# Tuning a nanobody against a Sphingobacterium antirepressor domain

The target is an antirepressor protein C-terminal domain-containing protein from an unclassified Sphingobacterium, possibly just one domain of it. The binding site is mostly helical, and the binder is a 125-residue nanobody.

Target sequence: MLKEGLTLDFRLAQMLQGAAELGGIVALTEVGQLRPYLSKAEAYRKYGRGVVDNWIAEGIITEKQDTPNCKVRLCRKQLASVAASQNLVQYIASTKNGH

Starting nanobody: QVQLQESGGGLVQAGGSLRLSCAASGRTDSNYADGWFRQAPGKEREFVATINRRIGRTYYTDSVKGRFTISRDNAKNTVYLQMNSLKPDDTAVYYCAAVLLFVTSRDRPEFYLYWGQGTQVTVSS

Here is the predicted structure of the unmutated complex.
Amino acid sequence: MLKEGLTLDFRLAQMLQGAAELGGIVALTEVGQLRPYLSKAEAYRKYGRGVVDNWIAEGIITEKQDTPNCKVRLCRKQLASVAASQNLVQYIASTKNGH
Amino acid sequence: QVQLQESGGGLVQAGGSLRLSCAASGRTDSNYADGWFRQAPGKEREFVATINRRIGRTYYTDSVKGRFTISRDNAKNTVYLQMNSLKPDDTAVYYCAAVLLFVTSRDRPEFYLYWGQGTQVTVSS
Repeated sequence: MLKEGLTLDFRLAQMLQGAAELGGIVALTEVGQLRPYLSKAEAYRKYGRGVVDNWIAEGIITEKQDTPNCKVRLCRKQLASVAASQNLVQYIASTKNGH
Repeated sequence: QVQLQESGGGLVQAGGSLRLSCAASGRTDSNYADGWFRQAPGKEREFVATINRRIGRTYYTDSVKGRFTISRDNAKNTVYLQMNSLKPDDTAVYYCAAVLLFVTSRDRPEFYLYWGQGTQVTVSS
């Protein structure tokens, strides 16, 4: 049986694309080309309301609010990191079921 | 490397109580949830309970709700399953396991990354 380390399938491609996007987001944020936070509305549009709400409710991502009157913001790098990790877990689960 | 070790299993009469412990060596990461599963002879491994390490949220399968309590001592890196009002149907090998928090289907054993070796619980009638 050949190893699957270099075999590209749909789930592996999704994981690789997510990792490349995470790397780009981190780099652009570190050099100041992207804002480090998103509004909840921006996060919902990019990742989906149900997904983001679950991440918040489970304490996976942290809401930031500087004062009680400020809008709640979400860390861009944290969101991207969690999204990329979700793809990895899905890939690992598919290889366990495939024997 | 993370290793999980269950303890506290044994023989108990129906209506009795046991407390299972699961000690984790190494990692104290709060990005995980802990779970308990059980497997009776001839049956598939089934979900019992889970606890979110970060915020302490718990979930239970219906057949144990109200009788079993999952808890965690973060300082000891140990999760517990307090089992009260035990029934013969609770007889099984009990396994502790750990899963990453962002996994939404925590009742699915295939998503769990780390597993203990299991401890036998036998409930006599």

Residues are numbered sequentially along each chain, with no antibody scheme. The site includes the target's stretch from G50 to E58, the adjoining loop residues G59 and I60, and a helical face from V82 to N97. The nanobody meets it with its CDR2 and CDR3 loops.

All structures and outcomes here come from computation, not measurement. Each round substitutes nanobody residues in the best design so far, called the reference.

## Round 1: N52->S/I55->T

In CDR2, N52 hydrogen-bonds to the side chain and backbone of target E58, and I55 packs against the same glutamate. The variant is predicted to bind far more tightly and becomes the reference.

S52 keeps the side-chain bond, while T55 both packs and hydrogen-bonds there. Nanobody R54 gains a bond to the E58 backbone, and L101 one to target N54. Two small hydroxyl-bearing residues probably suit the carboxylate, though their shares cannot be separated.

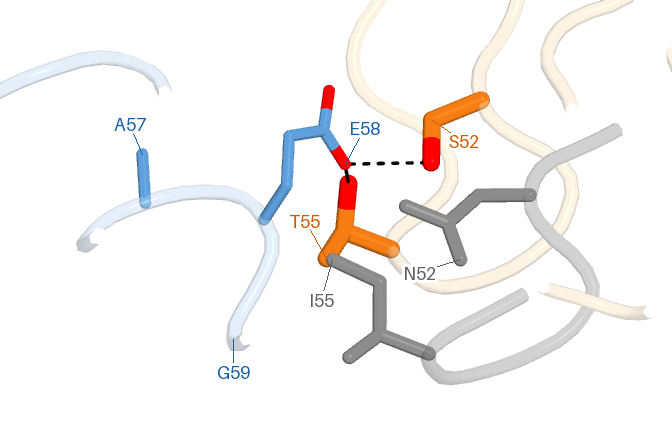
N52->S/I55->T beside target A57, E58 and G59, with old side chains gray, new ones orange and target residues blue. Only one of the repeated predictions is pictured each time, with dashes for its possible hydrogen bonds; the text follows the consensus of the predictions, so the two can differ.

## Round 2: F102->R/F111->L

In CDR3, F102 packs against target V82, S85, Q86 and V89, its backbone bonded to W55. F111 lies on target Q90 and A93. Computed binding drops sharply, and the pair is discarded.

No reliable bound arrangement emerges. A charge may be unwelcome between the valines, but the second substitution could also contribute.

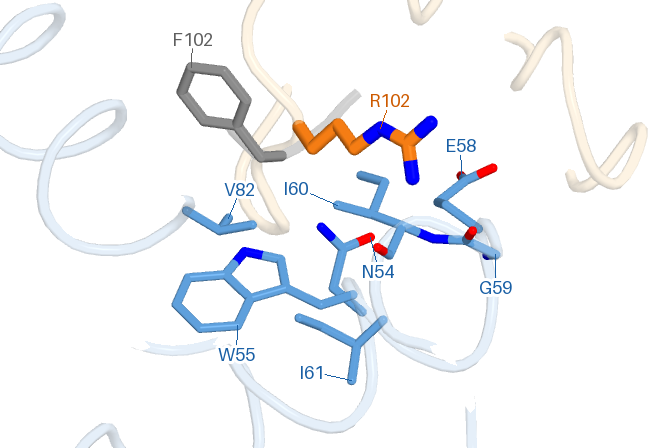
F102->R, laid onto the reference pose, near target W55, E58, I60 and V82.

## Round 3: R57->G/F111->K

CDR2's R57 forms a salt bridge with target E58, bonds to N54 and touches A57, while F111 covers Q90 and A93. The modelled interaction gets weaker, so the reference stays.

G57 makes no lasting contact, and K111 packs only on Q90. Losing the charge pair, the ring or both could explain this.

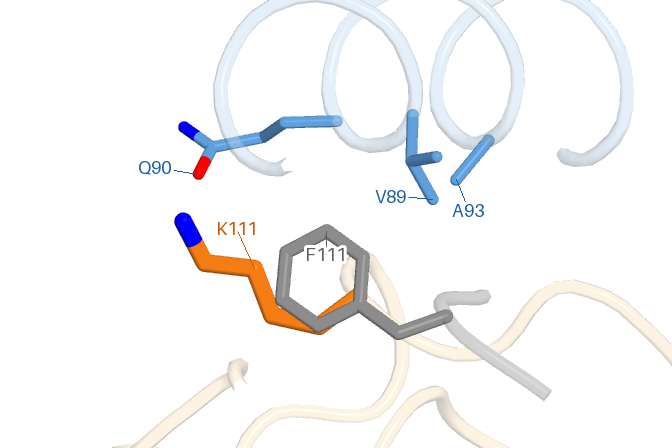
F111->K beside target V89, Q90 and A93.

## Round 4: L100->I/V103->I

Both CDR3 residues graze target V89, and V103 also brushes target N54. These conservative substitutions are predicted to destabilize the complex severely and are dropped.

The variant has no dependable pose, which such light contacts do not explain. Branching next to the backbone at position 100 might disturb the loop.

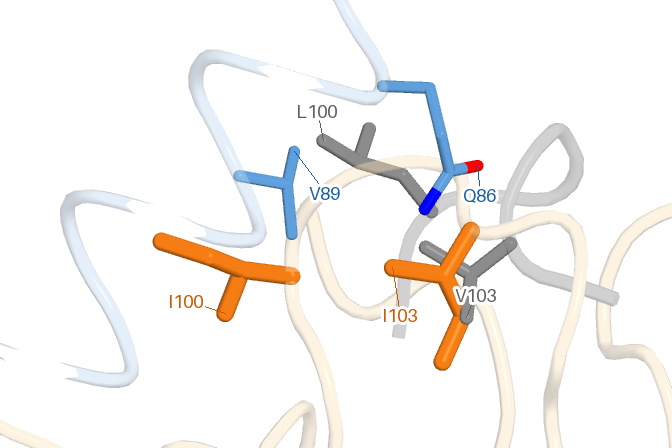
L100->I/V103->I near target Q86 and V89.

## Round 5: F102->L

The F102 ring spans target V82, S85, Q86 and V89. With leucine, computed binding goes up, and this becomes the reference.

L102 retains the backbone bond to target W55 and packs on S85 and Q86. Since it touches less, the gain may reflect an easier fit for a smaller, more flexible hydrophobe.

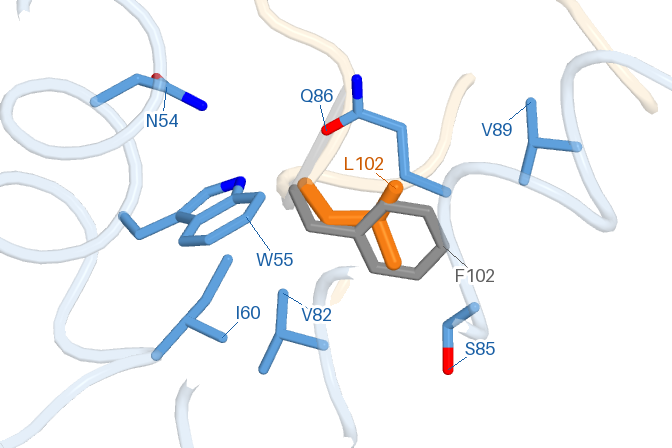
F102->L among target W55, V82, S85, Q86 and V89.

## Round 6: V103->M

V103 makes only glancing contact with target N54 and V89. Predicted binding is essentially unchanged, and valine stays.

M103 packs on target Q86 and V89, but the cost of ordering a flexible side chain may cancel the benefit.

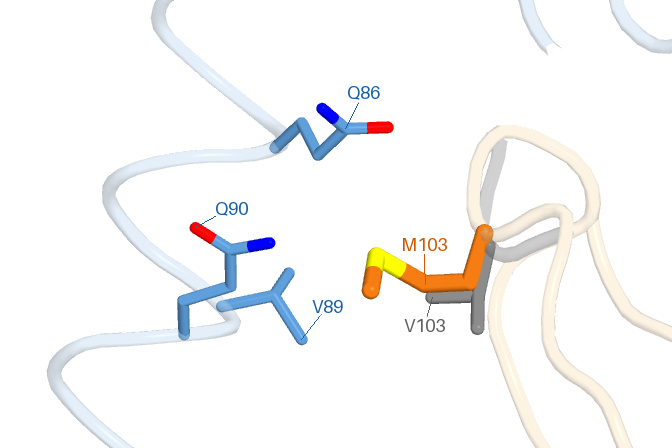
V103->M beside target Q86, V89 and Q90.

## Round 7: R57->I/E110->R

Nanobody R57 pairs with target E58 and touches A57, while CDR3's E110 rests on target A93. The modelled interaction holds about level, and neither substitution is kept.

I57 only skims its old partners. R110 makes a backbone bond to target N97, and L100, L102 and V103 settle against V89. The salt bridge seems dispensable here, perhaps because these gains offset it.

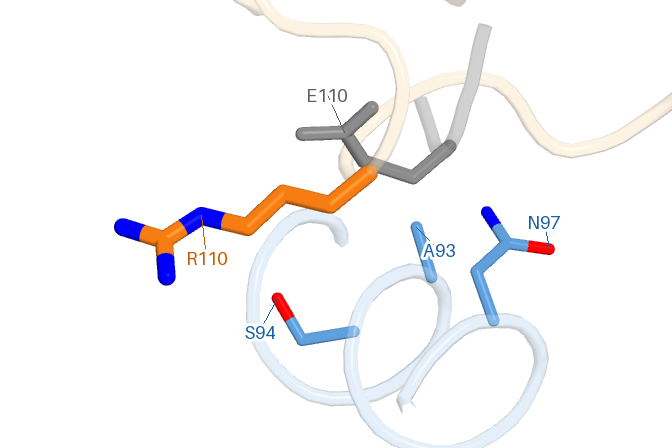
E110->R near target A93, S94 and N97.

## Round 8: L102->F/F111->Y

L102 sits on target S85 and Q86, and F111 on Q90 and A93. This variant is predicted to bind more weakly and is set aside.

F102 regains target V82 and V89, while Y111 keeps the same partners. Undoing round 5 could account for the loss, leaving tyrosine's effect uncertain.

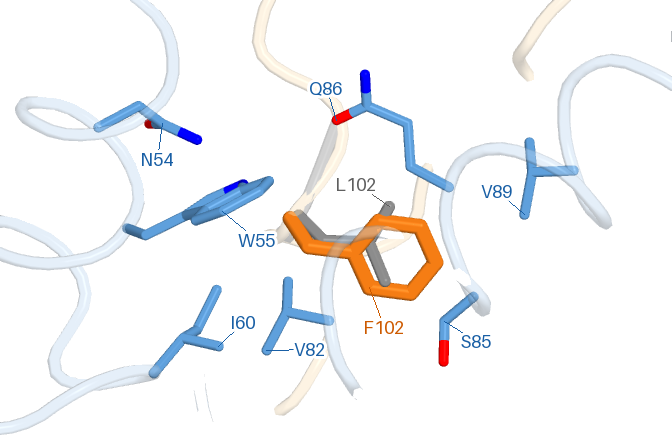
L102->F among target V82, S85, Q86 and V89.

## Round 9: T104->L/F111->M

CDR3's T104 hydrogen-bonds to and packs on target N54, while F111 contacts Q90 and A93. Computed binding hardly moves, so the reference stands.

L104 trades the hydrogen bond for packing across target G50, V51 and N54, and M111 touches the other helix only lightly. Gains and losses may balance.

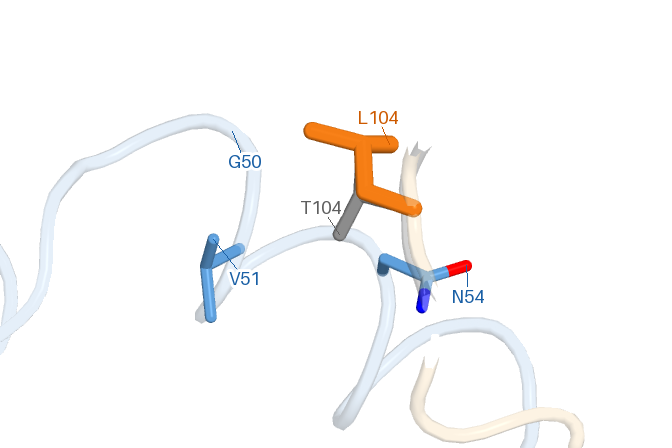
T104->L beside target G50, V51 and N54.

## Round 10: R106->L

R106 reaches from CDR3 to form a salt bridge with target E58 and a hydrogen bond with N54. Leucine is predicted to destabilize the complex and is not retained.

L106 finds no stable partner, and L101 and T104 also lose their bonds to target N54. The arginine probably helps organize this polar network.

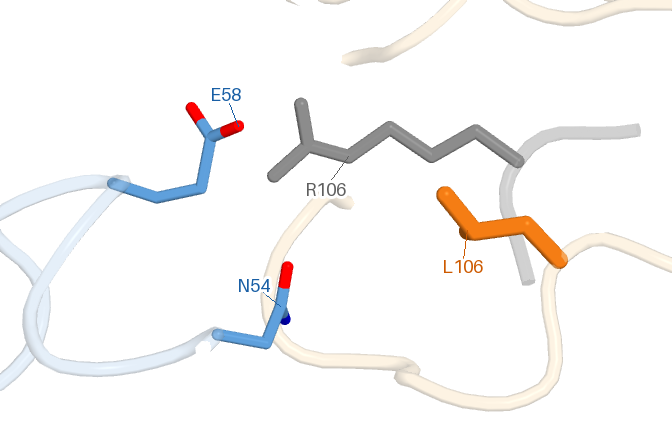
R106->L near target N54 and E58.

## Round 11: R54->K

Nanobody R54, in CDR2, hydrogen-bonds to the backbone of target E58 and G59. The modelled interaction stays much the same, and arginine remains.

K54 keeps only the G59 bond, suggesting that either long, basic side chain can serve.

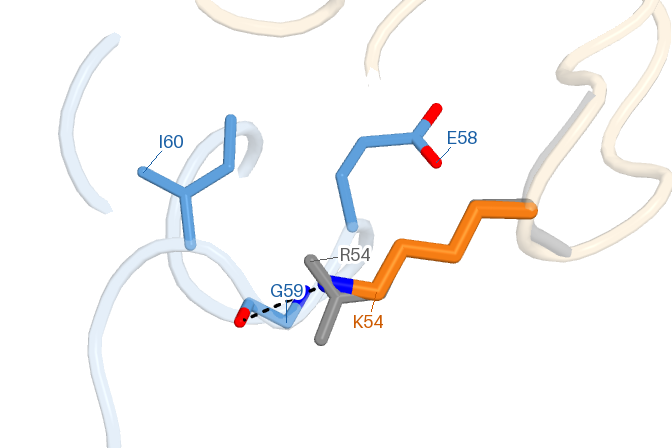
R54->K beside target E58, G59 and I60.

## Round 12: T55->I/L113->D

Nanobody T55 bonds to and packs on target E58, while CDR3's L113 just reaches target I92 and K96. Predicted binding is far weaker, and the pair is dropped.

No convincing pose is found. Isoleucine removes a hydroxyl, but the starting design docked with it, so the new aspartate or the neighboring S52 may also matter.

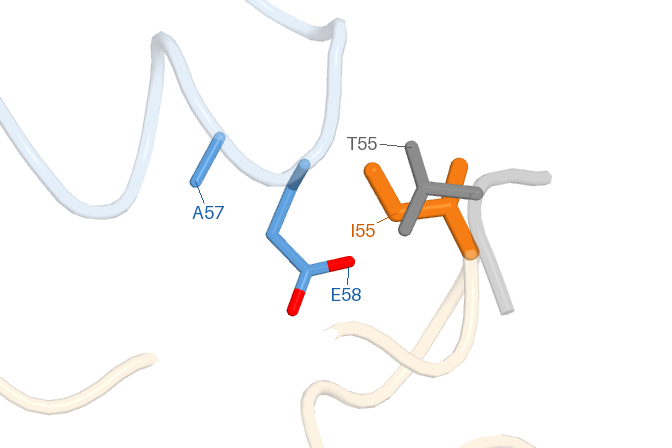
T55->I beside target A57 and E58.

## Round 13: L101->M

CDR3's L101 packs on target E58, and its backbone bonds to target N54. Computed binding goes down, so leucine stays.

M101 preserves both contacts and adds target I60, while nanobody R54 loses its bond to G59. The longer side chain may nudge CDR2, though the contacts give no firm explanation.

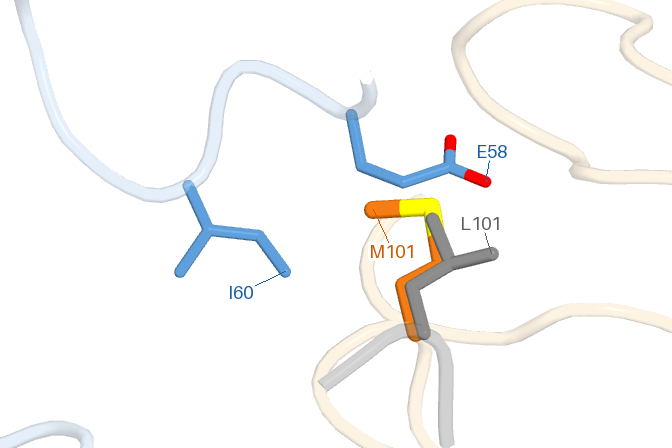
L101->M beside target E58 and I60.

## Round 14: T55->A

Nanobody T55 offers target E58 both a hydroxyl and a packing surface. With alanine, the modelled interaction gets much weaker, and threonine is retained.

The variant does not dock convincingly. This single substitution points to threonine's importance, probably through both its hydrogen bond and its bulk.

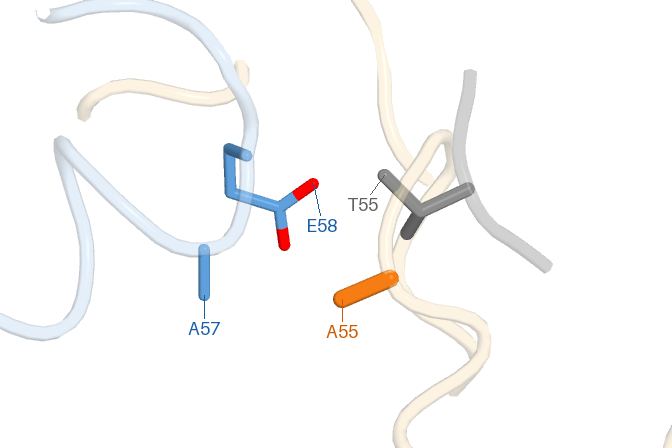
T55->A beside target A57 and E58.

## Round 15: V103->I/F111->W

V103 lightly touches target N54 and V89, and F111 lies on Q90 and A93. The pair is predicted to stabilize the complex and becomes the reference.

I103 packs on target V89 and Q90, while W111 keeps Q90 and reaches R11. L100 and L113 gain packing on V89 and A93, respectively. Fuller coverage of this helix probably helps, though neither substitution is isolated. Isoleucine's success here casts suspicion on L100->I in round 4.

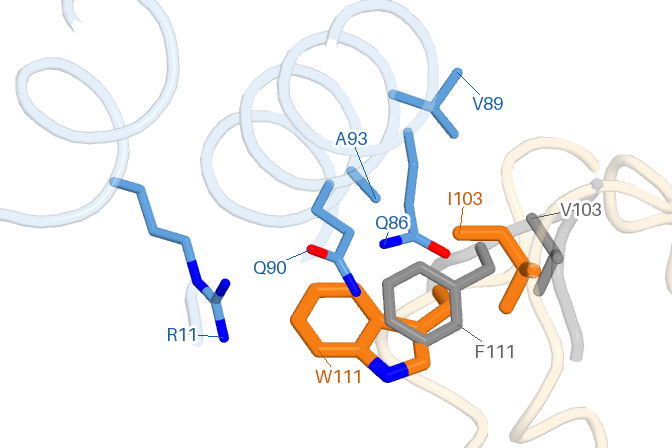
V103->I/F111->W near target R11, V89, Q90 and A93.

## Round 16: S52->N/L102->F

S52 bonds to target E58, while L102 packs on S85, Q86 and V89 and bonds through its backbone to W55. Restoring both starting residues is predicted to weaken binding greatly, so the reference stands.

The pose shifts. N52 adds a bond to the E58 backbone, but nanobody R54 and T55 lose their bonds to E58, and F102 loses target W55. The larger side chains may prevent the two loops from seating together.

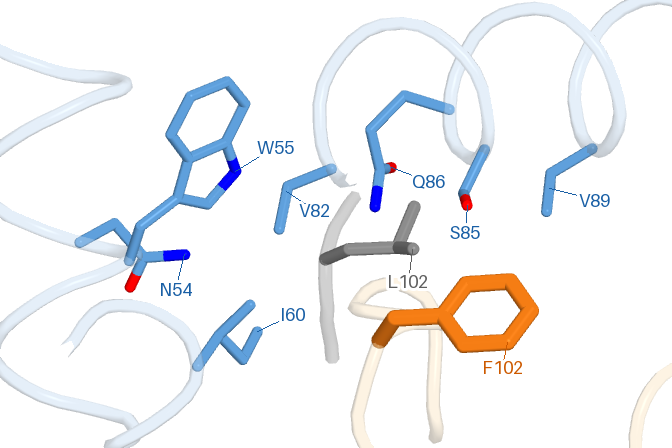
L102->F among target W55, S85, Q86 and V89.

## The resulting design

The best design comes from round 15 and carries N52->S/I55->T/F102->L/V103->I/F111->W. It is predicted to bind far more tightly than the start, with moderate confidence in the modelled interface.

Final nanobody: QVQLQESGGGLVQAGGSLRLSCAASGRTDSNYADGWFRQAPGKEREFVATISRRTGRTYYTDSVKGRFTISRDNAKNTVYLQMNSLKPDDTAVYYCAAVLLLITSRDRPEWYLYWGQGTQVTVSS

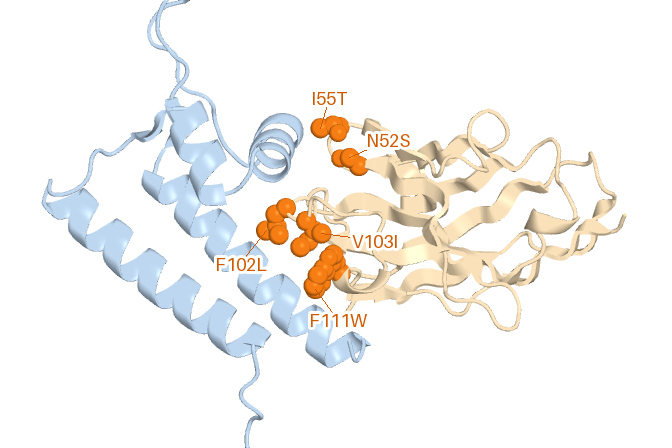
The whole complex, with the target pale blue, the nanobody pale orange and the substituted side chains as orange spheres.

## What this target wants

The predictions favor surrounding target E58 with polar partners: small hydroxyl-bearing residues at nanobody positions 52 and 55, and arginine at 106, which also engages target N54. Nanobody position 54 accepts arginine or lysine, and the salt bridge from 57 appears replaceable when other contacts compensate.

Along the target's helix from S85 to A93, they favor fitted hydrophobes: leucine at nanobody 100 and 102, with isoleucine at 103 and tryptophan at 111 as a pair. Leucine is also preferred to methionine at 101, beside target E58.

The clearest things to avoid are alanine at nanobody 55, leucine at 106 and phenylalanine at 102. Charges at 102, 111 or 113 also accompany weaker predicted binding, though only in paired substitutions. Extra contacts alone do not guarantee a better prediction.